The chemical problem at this site is one of mixed character. The target, a bacterial Bro-N domain-containing protein, presents a mostly helical surface on which aromatic and aliphatic side chains lie among charged ones, so a binder must cover nonpolar patches while accommodating the charges beside them. All structures and binding effects described here are computed, and none is measured.

Target sequence: MRRTLHNSEWWFAIVDIVAVLTDSIDPAGYVKDIRRRDAELSKGWGQIATPLWIETPGGKQKANCANTEGIFRIIQSIPSPKAEPFKRWLARVGYEWLQEIEDPELATKRTRALYKAKGYSNNWIEKRMRQEILITLRTKESRPCNLSSRP

Starting binder sequence: SEERERKLRQFVLAVKLSIEIFIAIIEAATEEELERRYDKLLARTLKQFDDPEEAEEFKRRFGKSYRRNYKELRKVFRESSESSRERRRRQ

The 91-residue starting binder meets the target mainly through its first and third helices. It serves as the template until a mutant with better predicted binding replaces it. Mutations always refer to the binder.

The mutant with F11→L, R61→K and E79→P should bind about as avidly as the template. In a shifted pose, L11 still covers target G94 and W97 but gives up L98. K61 preserves the arginine's salt bridge to target E100 and its hydrogen bond to the E96 backbone, suggesting that either cation can serve. Position 79 has no steady contact before or after.

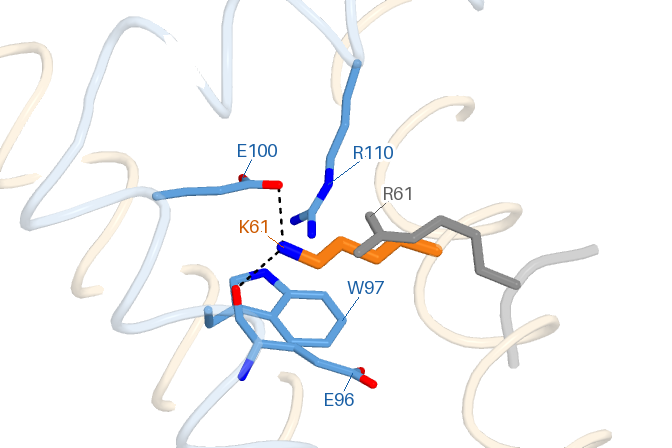
R61→K beside target E96, W97, E100 and R110, with the old side chain gray, the new one orange and target residues blue. Only one of the repeated predictions is pictured each time, with dashes for its possible hydrogen bonds; the description keeps to bonds found in a majority of the models.

With E27→S and L73→K, predicted affinity falls sharply. S27 loses the glutamate's salt bridge to target R3 and its hydrogen bond to the M1 backbone. In the third helix, L73 lies against target P85, F86 and W89, whereas K73 retains only P85. Both the lost ion pair and the new charge beside a nonpolar patch could contribute.

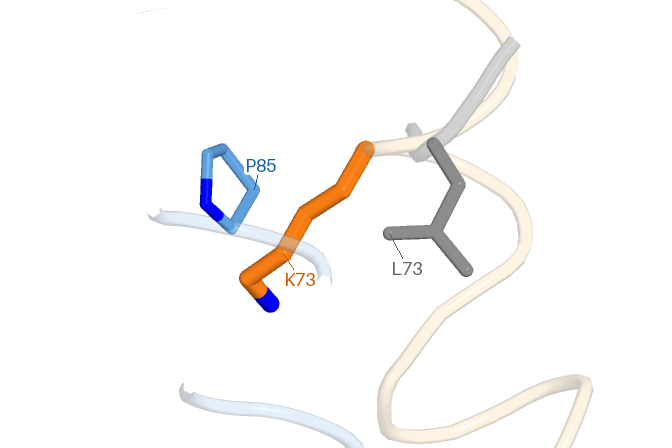
L73→K near target P85, with the old binder laid onto the new pose.

For A14→I and I26→V, the prediction is essentially no change. I14 adds target V93 to the alanine's contact with W97, and V26 still meets target V20. As the pose shifts, however, binder F11 and F62 leave W97, which may offset the added contact.

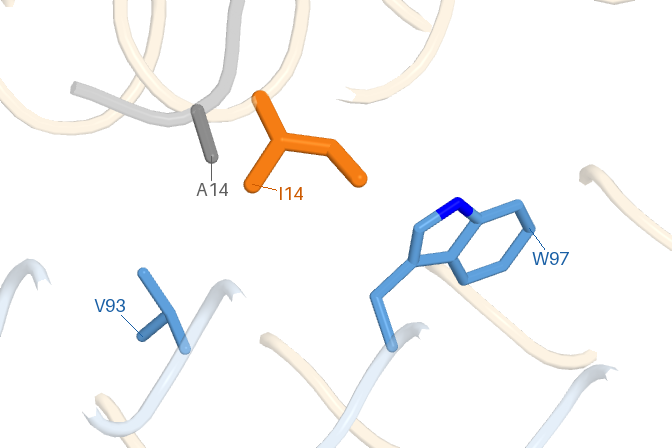
A14→I with target V93 and W97.

L8→I with L73→Q brings a predicted decline from the template. I8 keeps the contact with target I101. Q73 hydrogen-bonds to the target P85 backbone but loses F86, while binder S18 and F62 slip off W89 and F58 off W97. One polar bond seems a poor exchange for this aromatic packing.

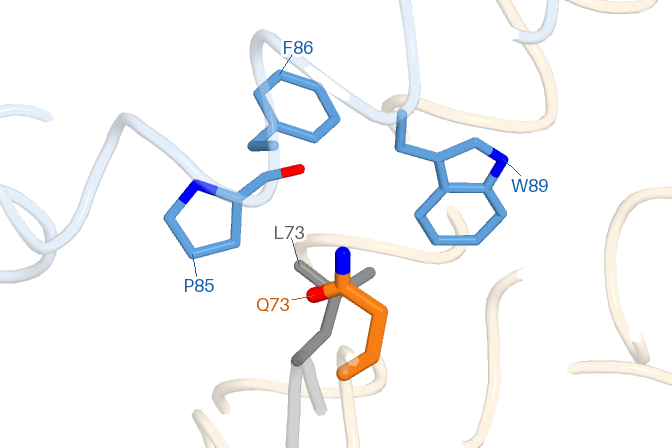
L73→Q with target P85, F86 and W89.

The modelled grip of the E3→H, E27→W mutant is looser than the template's. H3 reaches target P104 from a previously marginal position. W27 spreads over target M1, R2, R3, F12 and I17, but forfeits the glutamate's salt bridge and backbone hydrogen bond. The pose moves and binder I19 loses target I71, so the larger footprint may come at the expense of fit elsewhere.

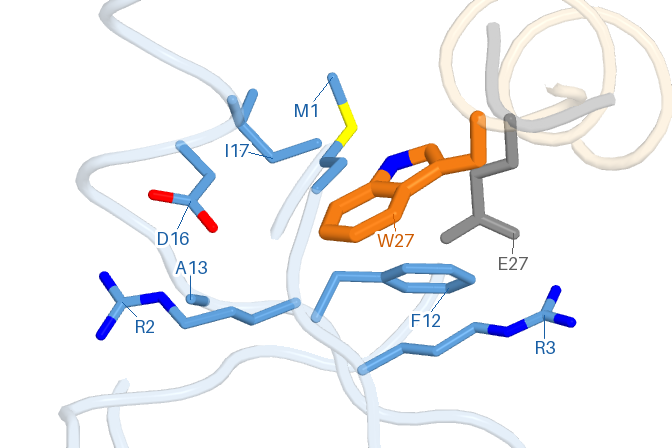
E27→W near target M1, R2, R3, F12 and I17, with the old binder laid onto the new pose.

As a result of F11→K, F22→K and F58→Y, predicted affinity drops steeply. In the template, F11 covers target G94, W97 and L98, F22 meets L21 and F86, and F58 rests on W97. The mutant has no reliable placement, so its contacts cannot be read, but two charges on nonpolar surfaces are a plausible cause.

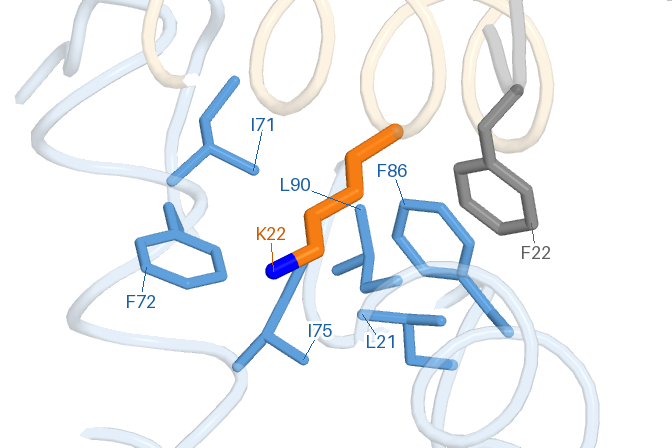
F22→K near target L21, I71, F72, I75, F86 and L90, with the mutant laid onto the earlier design's pose.

A binder carrying R4→E, A14→V and L73→W should bind less avidly than the template. E4 gives up the arginine's salt bridge to target E102 and its packing on I101 and T139. V14 adds target V93, but W73, despite its size, keeps only P85. The charge reversal and a poorly fitting indole are both candidate explanations.

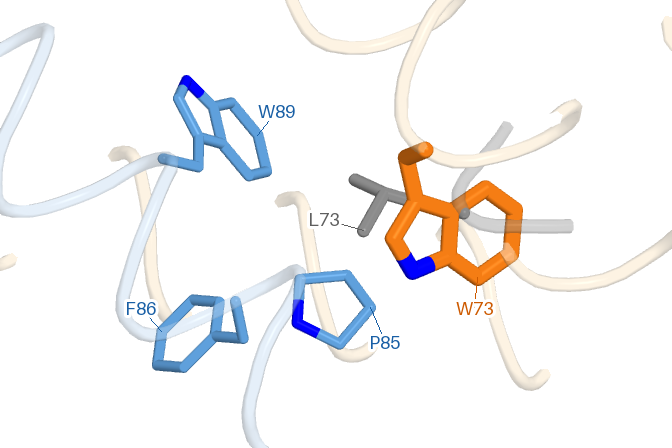
L73→W with target P85, F86 and W89.

With E72→Q and S80→K, predicted affinity stays level. Q72 loses the salt bridge to target R88 and only grazes P85. K80 replaces the serine's hydrogen bonds to target D23 and K82 with a salt bridge to D23. The two changes may cancel, or these peripheral pairs may matter little.

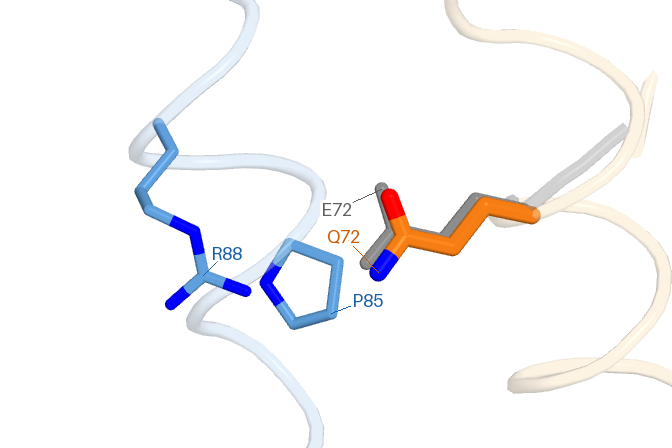
E72→Q near target P85 and R88, with the old binder laid onto the new pose.

For F22→Y, S65→H and L73→F, the prediction is a large loss. Y22 leaves target L21 and hydrogen-bonds to the K82 backbone, H65 switches its hydrogen bond from target W89 to E96, and F73 retains only W89. Binder F77 also loses target V20 and L21, suggesting that the larger side chains disturb a closely fitted cluster.

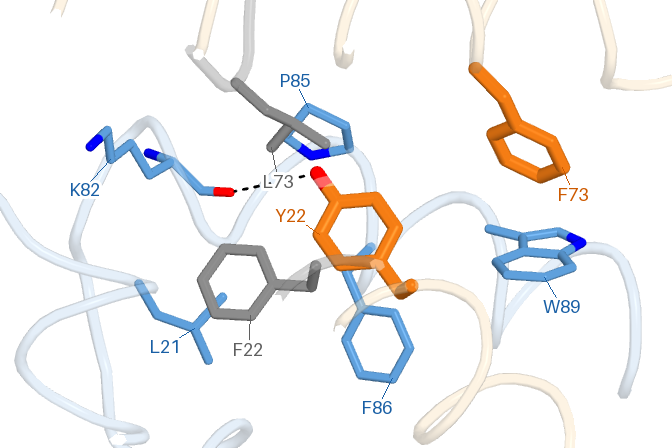
F22→Y and L73→F with target L21, K82, P85, F86 and W89.

S18→A, S65→N and F77→Y together give a predicted improvement, and this mutant becomes the template. A18 adds target V93 to its contact with W89, and N65 preserves the hydrogen bond to W89. Y77 keeps the phenylalanine's contacts with target V20, L21 and K82, extends to P85 and F86, and hydrogen-bonds to the K82 and F86 backbones, although binder L73 loses F86. Adding polar bonds while retaining the ring is chemically attractive, but no mutation is tested alone.

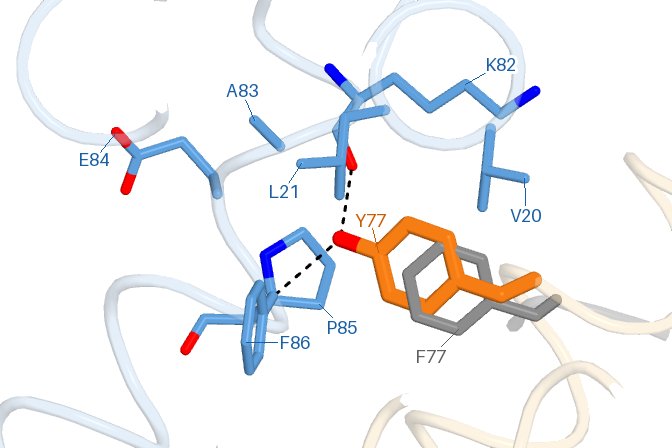
F77→Y with target V20, L21, K82, P85 and F86.

The modelled grip of the R4→H, E57→I mutant is about as tight as the template's. In this template R4 only brushes target I101, as does H4. I57 abandons the glutamate's salt bridge to target R110, which therefore appears dispensable.

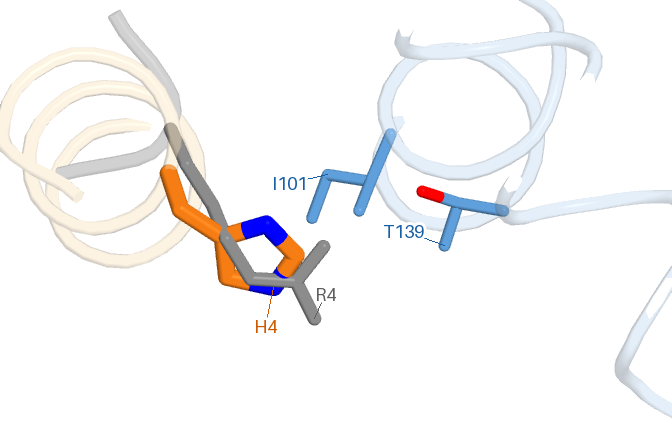
R4→H with target I101 and T139.

As a result of R37→Y, F62→V and L73→N, predicted affinity decreases greatly, and no dependable pose emerges. In the template, R37 lies near the like charge of target R3, F62 spans W89, V93 and W97, and L73 meets P85 and W89. Shrinking the phenylalanine and making the leucine polar probably outweigh any relief of repulsion.

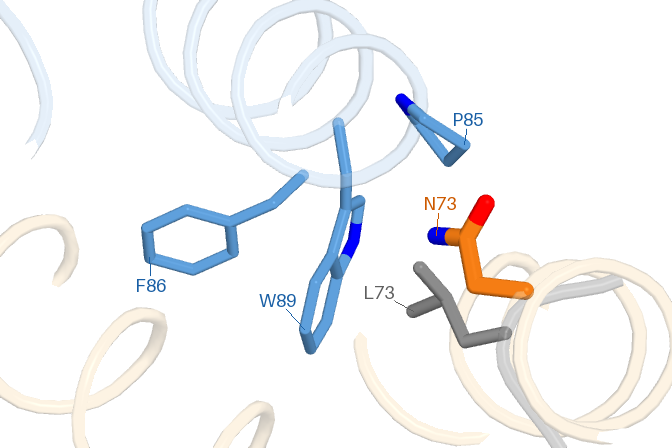
L73→N with target P85, F86 and W89.

The mutant with R4→H, Q10→K and I19→D should bind far less avidly than the template. K10 touches target W97 without the glutamine's hydrogen bond. I19 sits among target T68, I71, F72 and L90, whereas D19 keeps only T68, to which it hydrogen-bonds. The preceding R4→H mutant tolerates both that histidine and loss of the Q10 bond, so a carboxylate in this nonpolar pocket is the leading suspect.

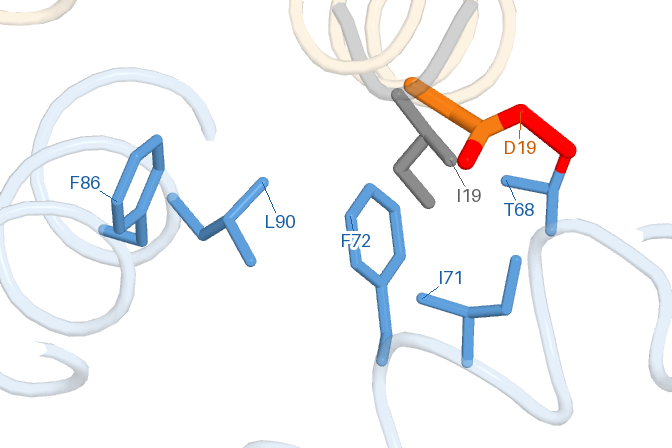
I19→D with target T68, I71, F72, F86 and L90.

With K7→Y, E20→D and S81→L, predicted affinity falls. Y7 keeps target I101 and adds A107 and R110, but loses the lysine's salt bridge to E100. Position 20 remains marginal and position 81 has no steady partner, making the lost ion pair the most visible cost.

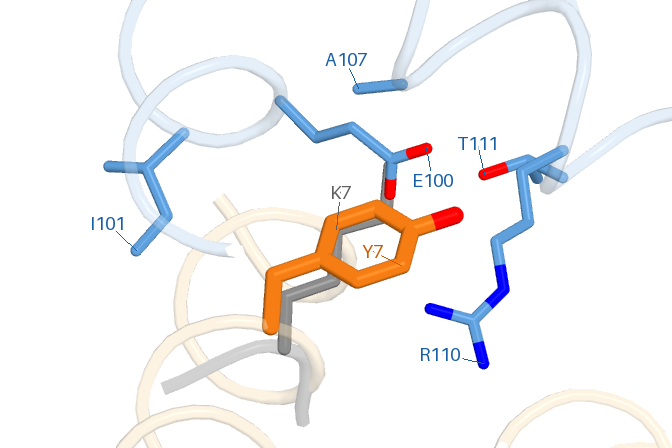
K7→Y with target E100, I101, A107 and R110.

For E3→W and E20→L, the prediction is a gain, and this mutant becomes the template. E3 lies near the like charge of target E132, whereas W3 nestles against I101, P104, A107 and I135. L20 turns a glancing contact with target T68 into packing on T68 and F12. Binder E53 also gains a salt bridge to target K118. Both mutations replace a poorly engaged acid with nonpolar contact, and either may account for the gain.

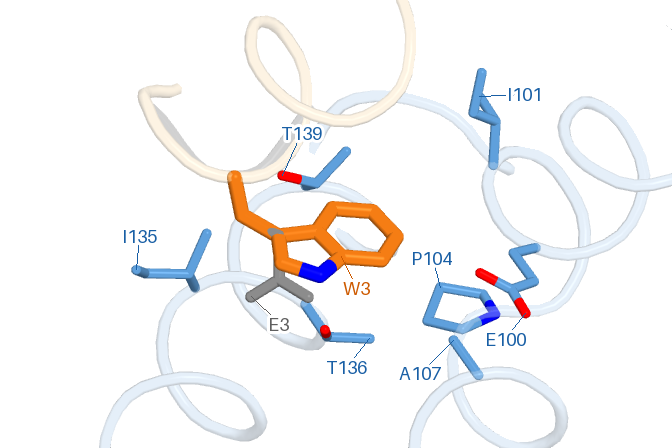
E3→W near target I101, P104, A107 and I135, with the old binder laid onto the new pose.

A24→K with R61→K brings a predicted decline from the template. K24 places a positive charge near target R3, where alanine has no steady contact. K61 keeps the salt bridge to target E100 but loses one to E96. The earlier tolerance of K61 points toward K24, although the template has since changed.

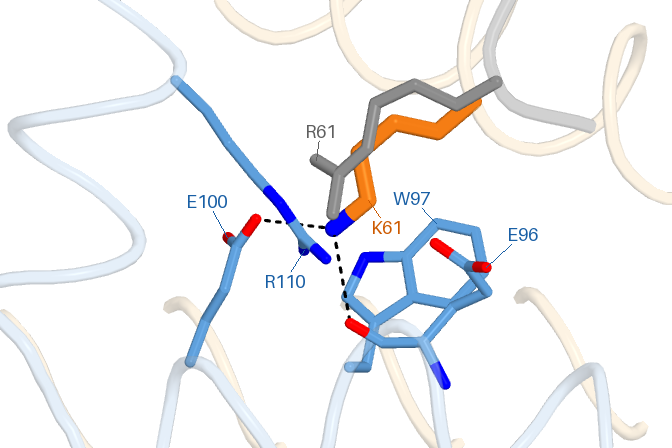
R61→K with target E96, W97, E100 and R110.

The modelled grip of the A18→E, N65→H mutant is looser than the template's. E18 presses a carboxylate against target W89, L90 and V93, where alanine fits against W89 and V93 without a charge. H65 touches W89 but lacks the asparagine's hydrogen bond to it. Either change could be costly.

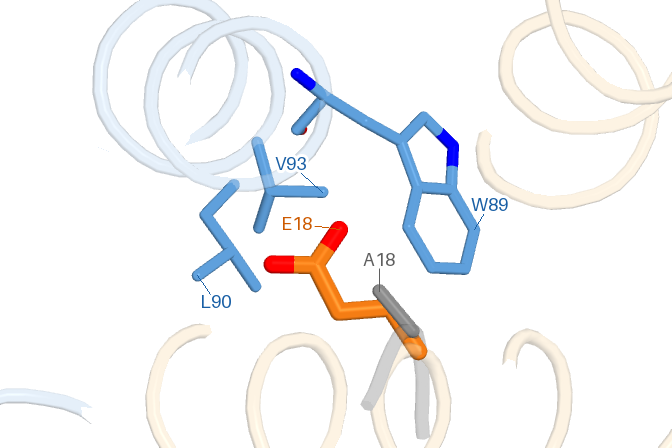
A18→E with target W89, L90 and V93.

With E57→R and G63→R, predicted affinity holds, and the template is retained. R57 converts a like-charge approach to target E100 into a salt bridge but gives up L114, while position 63 stays out of steady contact. Binder W3 loses target P104 and Q10 loses W97, possibly offsetting the new pair.

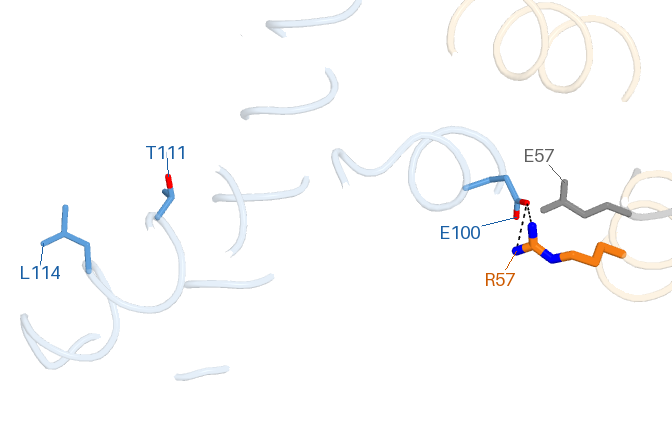
E57→R with target E100, T111 and L114.

The best design carries E3→W, S18→A, E20→L, S65→N and F77→Y. It is predicted to bind far better than the starting binder, through a confidently modelled interface.

Final binder sequence: SEWRERKLRQFVLAVKLAILIFIAIIEAATEEELERRYDKLLARTLKQFDDPEEAEEFKRRFGKNYRRNYKELRKVYRESSESSRERRRRQ

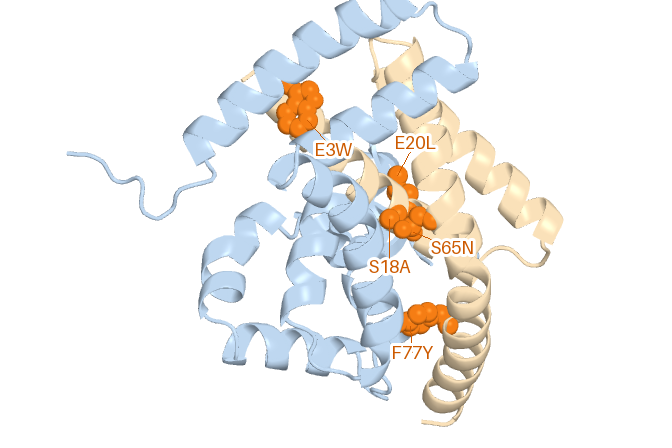
The whole final complex, with the target pale blue, the binder pale orange and side chains that differ from the start as orange spheres.

The predictions favor a nonpolar core: binder F11, F58 and F62 around target W97, I19 against target I71, F72 and L90, F22 against target L21 and F86, and a small uncharged residue at binder position 18 beside target W89 and V93. Leucine is favored at binder position 73, since every replacement tried, polar or aromatic, belongs to a mutant with weaker predicted binding. At the margins, the favored binder residues are W3 by target I101 and I135, L20 by target F12, and Y77, which combines packing with backbone hydrogen bonds.

The predictions also favor keeping binder E27 paired with target R3, K7 and a cation at 61 paired with target E100, and serine or asparagine at 65 hydrogen-bonded to target W89. Binder positions 57, 72 and 80 appear more permissive. The changes to avoid are charges at binder positions 18, 19, 22 and 73, added positive charge near target R3, and bulk that displaces an established polar pair. Because the mutations are tested in groups, each positional preference remains an inference.